# Reviewing side-chain swaps in a minibinder against Fur

The target was Fur, the bacterial ferric uptake regulator: MEGRIGRIKAQLHDASYKLTPQREATVRVLLENEKDHLSAEEVFLRVKDIAPDTGLATVYRTLELLTELRVVDKINFGDGVSRYDLRQEGAKHFHHHLVCLECGSVEEIQEDLLEDVEKIVESKWNFLVKDHRLTFQGICANCRQKSKKE

The starting binder had 66 residues: NLEKEIKIRILKRLYKRAISILFRMLDEIDYSGRSEEESERDENEVLRMMDEVDRYFNEELRRIKA

Co-folded model of the target and the binder:
């Protein structure tokens, strides 16, 4: 945890921003809940537990700043609620996601499934790909198993 | 005392509902087909309301605890 915070601090510093105590509290919540795909409201409620003086607008502005700097990815899984995930260090793209339409589970795919597709895009359209996003919506293994037992 | 505990519980519940509404309003801001100035104005309006809600909650909490 502390090593990641130090590297995020360096990223902010490189963009002429400081990791203030309020911003640090937000980063810590994201790190502690990395698999939970938190909304801004959920982030705020957890930030209040560790930094009670942090305001609503401060948390929102911090999330938007981290998104602009590509420290965090802002996603919507189809429910109209924006959610925030820390981008993994060294990742060239946003993680791919599997969303189960039955139970709502979200699973991350660490493999870059579009690497070859990116090469085709760059070659055929002379376009420099900087990032991409891929989300599959379907039925997870657990829900498929429940269906087969019936 | 018990009376103060009940008042604080009610205040926290109202606060939680207010912040849920405010974050939903931010999510609903329409950026398509609109100028940056219009979208930013709407966003800043919600952010001002957030500051007001925070101030009201903190002032009322202090008053109850005093």
């Amino acid at each position: 945890m502390e090593g990641r915070i130090g590297r995020i601090k360096a990223q902010l510093h490189d963009a002429s921003y400081k990791l203030t105590p309020q911003r640090e509290a937000t980063v810590r919540v994201l790190l502690e809940n990395e698999k939970d795909h938190l909304s801004a409201e959920e982030v705020f409620l957890r930030v209040k537990d560790i930094a009670p003086d942090t305001g609503l607008a401060t948390v929102y502005r911090t999330l938007e700043l981290l998104t602009e700097l590509r420290v965090v990815d802002k996603i919507n899984f189809g429910d109209g609620v924006s959610r925030y995930d820390l981008r993994q260090e060294g990742a060239k793209h946003f993680h791919h996601h599997l969303v189960c339409l039955e139970c709502g589970s979200v699973e991350e795919i660490q493999e870059d499934l579009l690497e070859d597709v990116e090469k085709i895009v760059e070659s055929k359209w002379n376009f420099l790909v900087k990032d991409h996003r891929l989300t599959f919506q379907g039925i997870c293994a657990n829900c498929r198993q429940k269906s087969k037992k019936e | 005392n018990l009376e103060k505990e009940i008042k604080i519980r009610i205040l926290k519940r109202l606060y939680k509902r207010a912040i849920s509404i405010l974050f939903r309003m931010l999510d609903e801001i329409d950026y398509s087909g609109r100028s940056e100035e219009e979208s930013e104005r709407d966003e800043n309006e919600v952010l001002r309301m957030m500051d007001e809600v925070d101030r009201y909650f903190n002032e009322e909490l202090r008053r109850i605890k005093a």

The site on Fur was largely helical, with a nonpolar patch formed by A40, F44, L45, L56, A57 and Y60 and the charged E41, R61 and E64 alongside. The binder met it with two helices, the first also reaching a loop at Fur S82.

Every structure here was predicted, and every verdict on binding came from those computed interfaces rather than from measurement. Each design was compared with the template, the best sequence up to that point.

## L47Q

Per the model, L47Q probably impaired recognition of Fur severely. L47, on the binder's second helix, had rested against Fur A57, Y60 and R61. Glutamine gave no reliable pose, perhaps because a polar amide is costly to bury there.

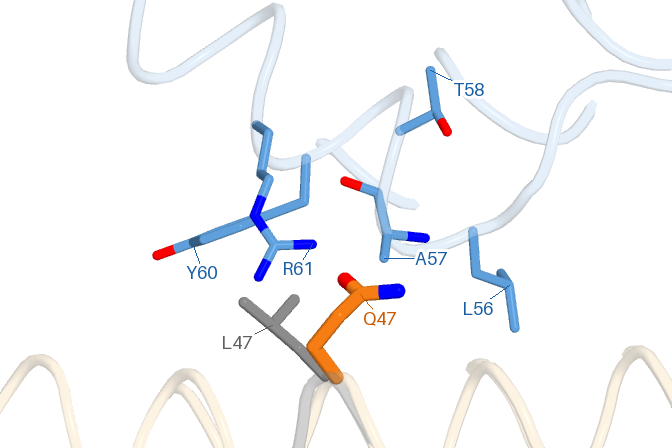
L47Q laid onto the earlier design's pose near Fur A57, Y60 and R61, with the old side chain gray, the new one orange and target residues blue. Throughout, dashed lines are the polar contacts of just the one model drawn; the text counts only contacts that most of the models share.

## F23R

Under F23R, predicted binding was far worse. The first-helix phenylalanine had touched Fur A40, E41, F44, L56 and Y60, and with arginine the complex could not be modelled convincingly. Putting a charge in place of the ring likely disrupted this mostly nonpolar cluster.

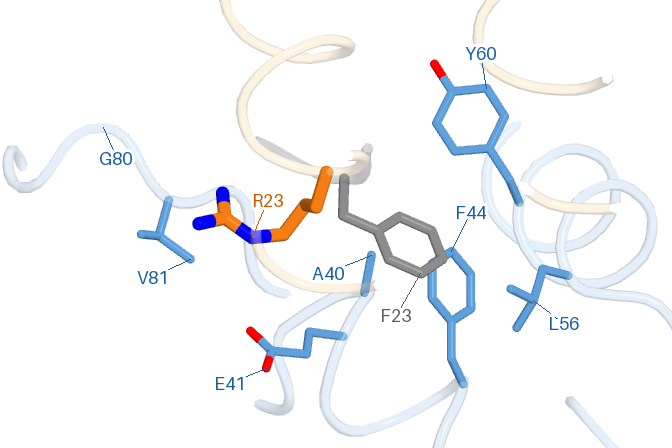
F23R among Fur A40, E41, F44, L56 and Y60.

## M50F

M50F was, in a word, worse, and by a wide predicted margin. The second-helix methionine had lain against Fur L56 and A57, whereas phenylalanine yielded no dependable placement. A rigid ring may not fit where a flexible chain did.

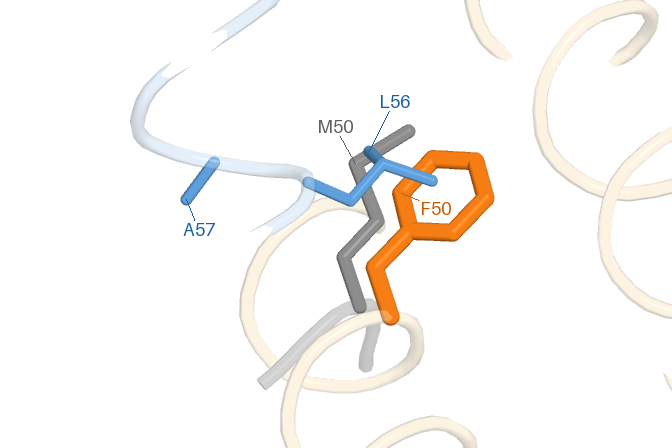
M50F beside Fur L56 and A57.

## D27T

The model suggested that D27T weakened recognition. The first-helix aspartate had hydrogen-bonded to Fur S82, while threonine only grazed Fur G80. Binder D54 gained a salt bridge to Fur K48 but lost its bond to the L56 backbone, and binder E43 stopped packing against Fur Y60. Losing the loop contact plausibly loosened the fit.

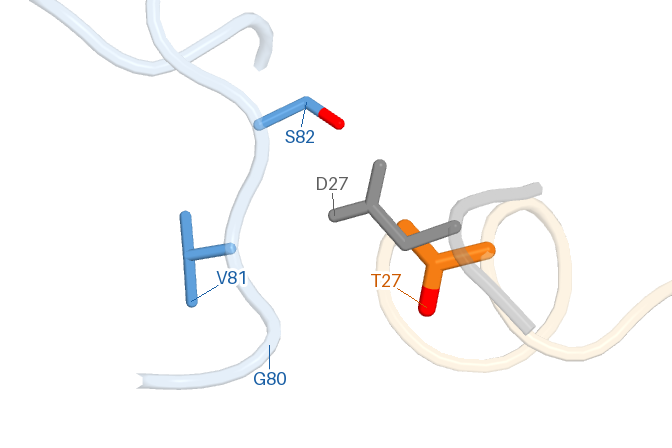
D27T near Fur G80, V81 and S82.

## L26W

With L26W, computed binding fell sharply. The first-helix leucine had leaned on Fur Y60, and tryptophan left the binder without a credible pose. The indole was probably too bulky for the space beside the tyrosine.

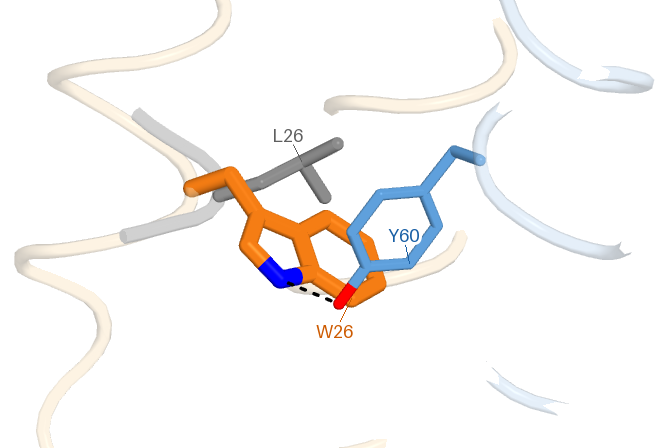
L26W next to Fur Y60.

## D27E

The prediction for D27E was neutral. Glutamate kept the hydrogen bond to Fur S82, added one to its backbone and lay against V81 and S82, while binder I19 picked up Fur E41. Either carboxylate apparently served this loop, but the extra contacts brought no clear benefit, so D27 stayed.

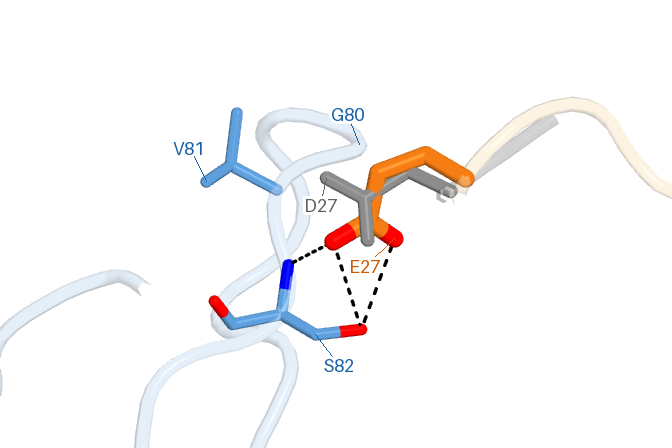
D27E near Fur G80, V81 and S82.

## M50V

According to the model, M50V badly impaired recognition. Methionine's contacts with Fur L56 and A57 gave way to an uncertain pose. Since both a ring and a short branched chain had fared poorly, the position seemed to need methionine's reach and flexibility as well as its hydrophobicity.

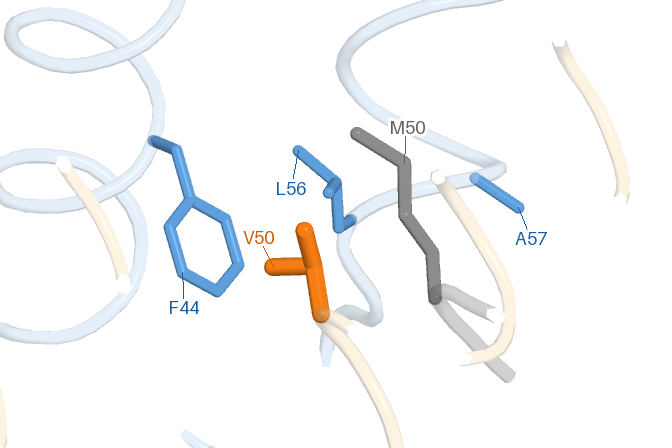
M50V near Fur F44, L56 and A57.

## L47V

Under L47V, predicted binding was better. Valine gave up leucine's contact with Fur A57 but kept Y60 and R61, and binder N44 gained a hydrogen bond to Fur R61. A smaller group that was still nonpolar, unlike glutamine, may have let the second helix settle more favorably. This design became the template.

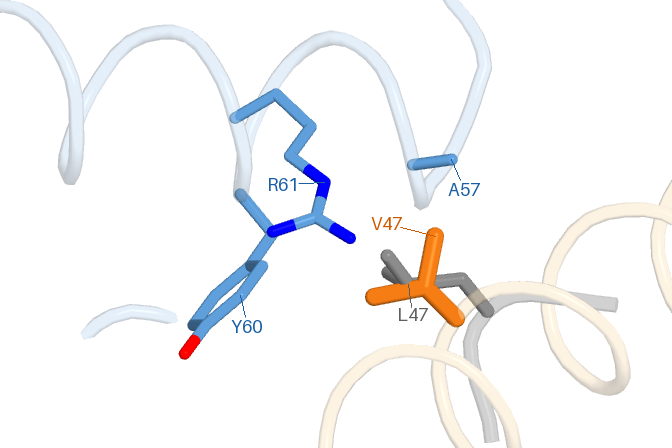
L47V against Fur A57, Y60 and R61.

## S20R

In a word, the computed effect of S20R was neutral. The first-helix serine had hydrogen-bonded to Fur E41, and arginine instead lay along it and formed a salt bridge. The cost of desolvating and ordering a long charged chain may have offset that pairing. The template kept S20.

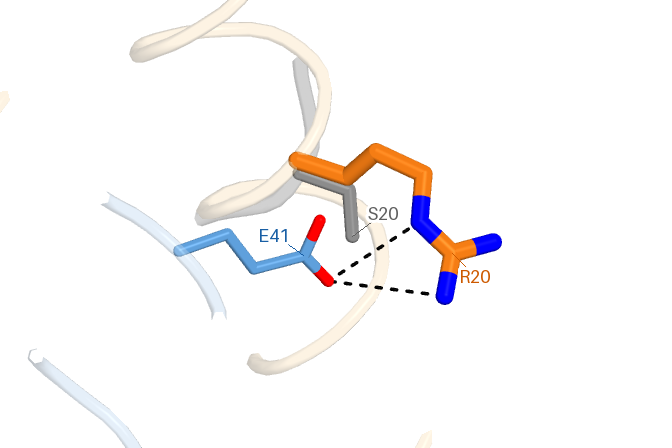
S20R facing Fur E41.

## S20N

Per the model, S20N probably reduced recognition. Asparagine preserved serine's hydrogen bond to Fur E41 and also packed against that residue. The contacts did not explain the decline, and the swap was dropped.

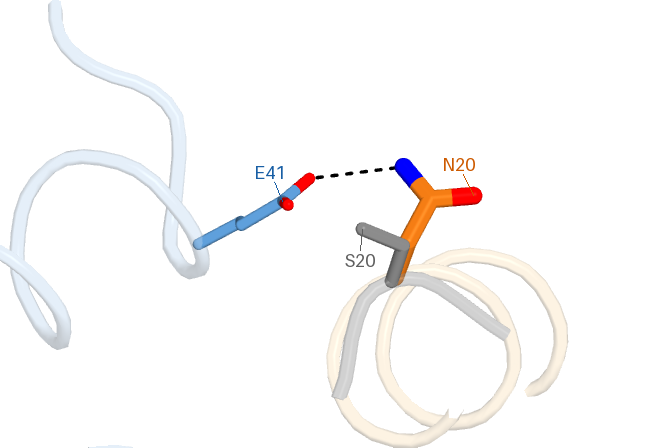
S20N facing Fur E41.

## I19P

With I19P, binding was expected to be far worse. Isoleucine had touched Fur E41, F44 and L56. Proline retained the last two, but neighboring binder S20 lost its hydrogen bond to Fur E41. Proline lacks a backbone NH and likely distorted the first helix.

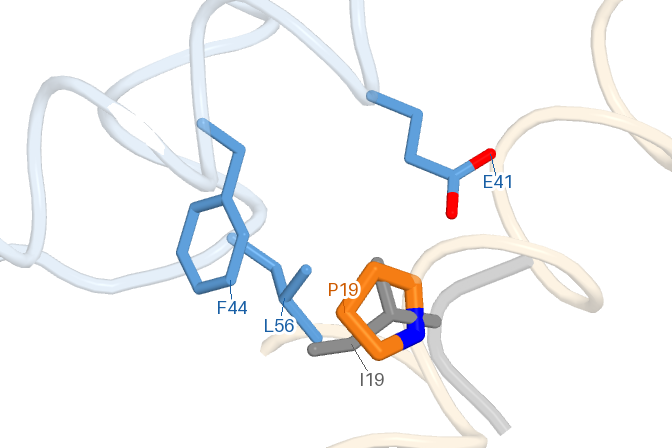
I19P near Fur E41, F44 and L56.

## I19A

I19A was, by prediction, an improvement. Alanine also kept Fur F44 and L56 and let go of E41, but new contacts appeared along the first helix: binder Y15 reached Fur L56, binder D30 formed a salt bridge with Fur K74, and binder Y31 met Fur G80. A small, helix-friendly residue may have let the helix seat better. The template now carried L47V/I19A.

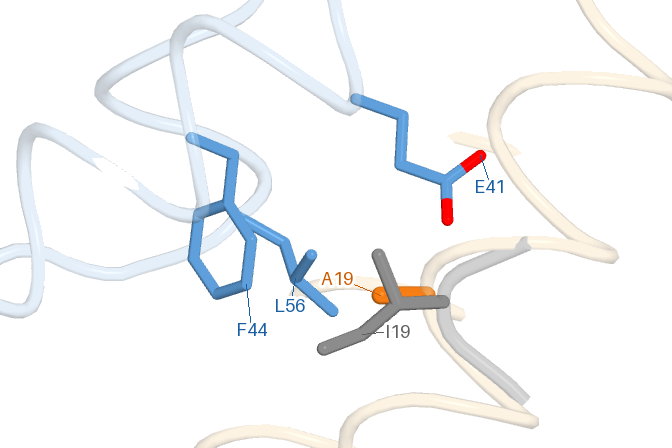
I19A near Fur E41, F44 and L56.

## L26G

The model indicated that L26G impaired recognition. Glycine scarcely reached Fur Y60, which leucine had covered. Binder M50 met Y60 instead, and binder D27 and D54 added contacts, but binder E43 lost its hydrogen bond to Y60 and binder Y31 left Fur G80. Glycine probably left a gap and softened the helix. Together with tryptophan, it pointed to a need for medium size.

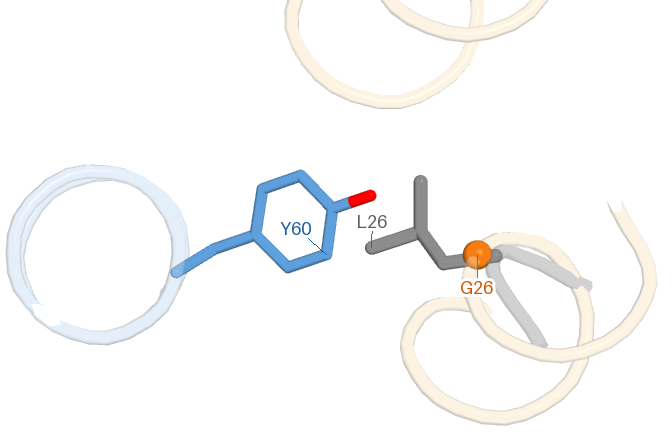
L26G next to Fur Y60.

## E43K

Under E43K, modelled binding was better. The second-helix glutamate had packed against and hydrogen-bonded to Fur Y60, but sat near the like-charged Fur E64. Lysine kept the hydrogen bond without the packing. Relief of the acidic repulsion was a plausible cause, although lysine had a like-charged neighbor of its own in Fur K74. The template became L47V/I19A/E43K.

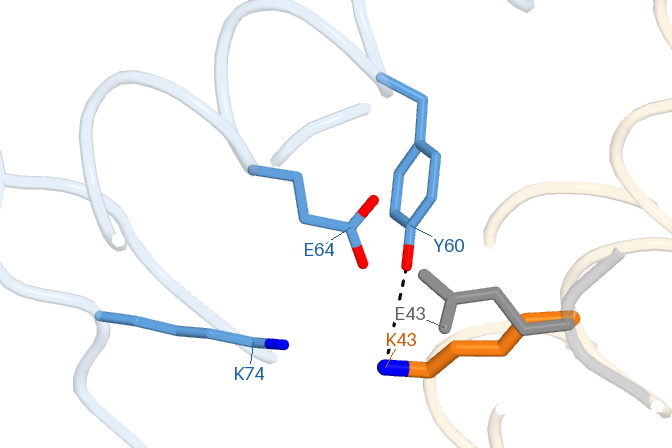
E43K among Fur Y60, E64 and K74.

## Y31N

The predicted verdict on Y31N was neutral. The first-helix tyrosine had rested on Fur N76 and G80 and hydrogen-bonded to S82. Asparagine still touched G80 and bonded to its backbone and to N76, while binder K43 lost its bond to Fur Y60. These changes seemed to balance, and Y31 was retained.

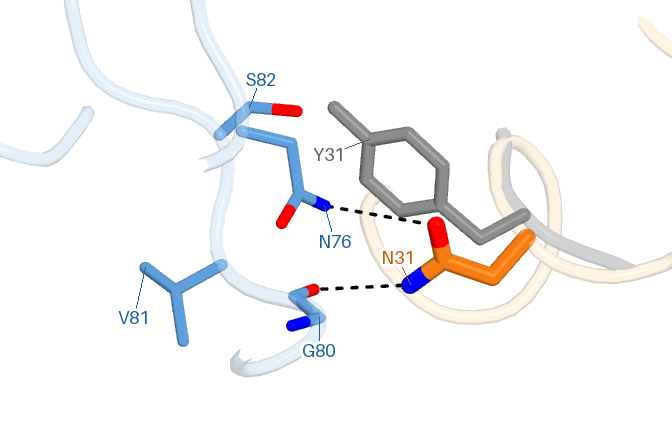
Y31N near Fur N76, G80, V81 and S82.

## K16M

Per the model, K16M probably left recognition intact. The first-helix lysine had lain against Fur L45, and methionine touched both L45 and F44. Lysine's hydrocarbon stem may already have supplied the useful packing, and the swap was not kept.

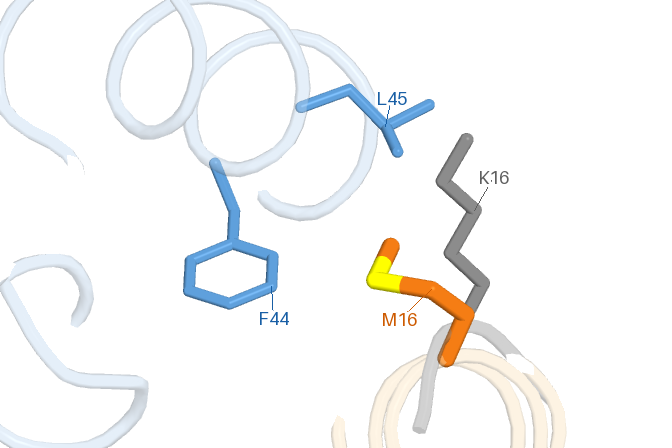
K16M beside Fur F44 and L45.

## A19E

Under A19E, predicted binding was essentially unaffected. In this template alanine touched only Fur F44. Glutamate added L56 and E41, at the price of sitting near E41's negative charge. Binder K16 left Fur L45 for a salt bridge with E41, perhaps compensating, and binder D54 stopped packing on Fur G55. A19 stayed.

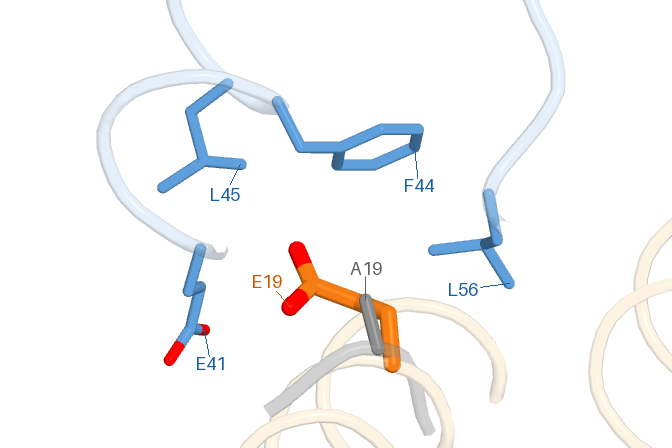
A19E among Fur E41, F44, L45 and L56.

## The resulting binder

The best design carried I19A/E43K/L47V and was predicted to bind far better than the start, with a confidently modelled interface: NLEKEIKIRILKRLYKRAASILFRMLDEIDYSGRSEEESERDKNEVVRMMDEVDRYFNEELRRIKA

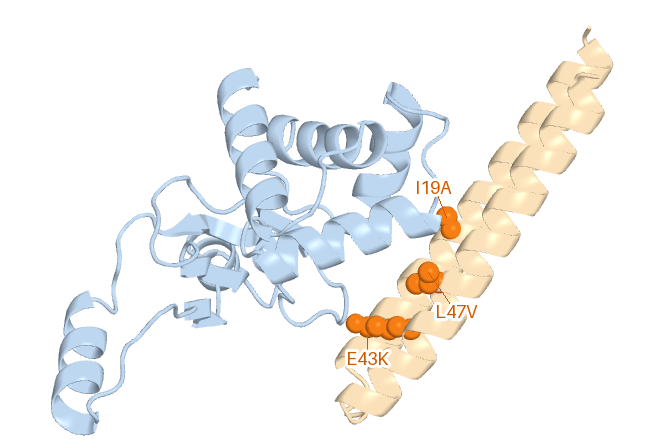
The whole final complex, with Fur pale blue, the binder pale orange and the side chains that differ from the start as orange spheres.

## What Fur wanted from a binder

The predictions favored a closely fitted nonpolar core: binder F23 against Fur A40, E41, F44 and L56, a medium-sized L26 on Fur Y60, and a flexible M50 on Fur L56 and A57. Two other positions did better with less bulk, namely valine at binder 47 against Fur Y60 and alanine at binder 19 against Fur F44, though the latter also tolerated glutamate.

Around that core, the models favored either carboxylate at binder 27 for Fur S82, serine or arginine at binder 20 for Fur E41, and lysine over glutamate at binder 43, near Fur E64. Binder 16 and 31 each accepted the one alternative tried. Binder Y15, D30, N44, V53 and D54 also made contacts in the final model, but their importance went untested.

The swaps to avoid, by prediction, were arginine at binder 23, glutamine at 47, tryptophan or glycine at 26, phenylalanine or valine at 50, proline at 19, threonine at 27 and asparagine at 20. Extra contacts at a swapped residue were no guarantee of a predicted gain.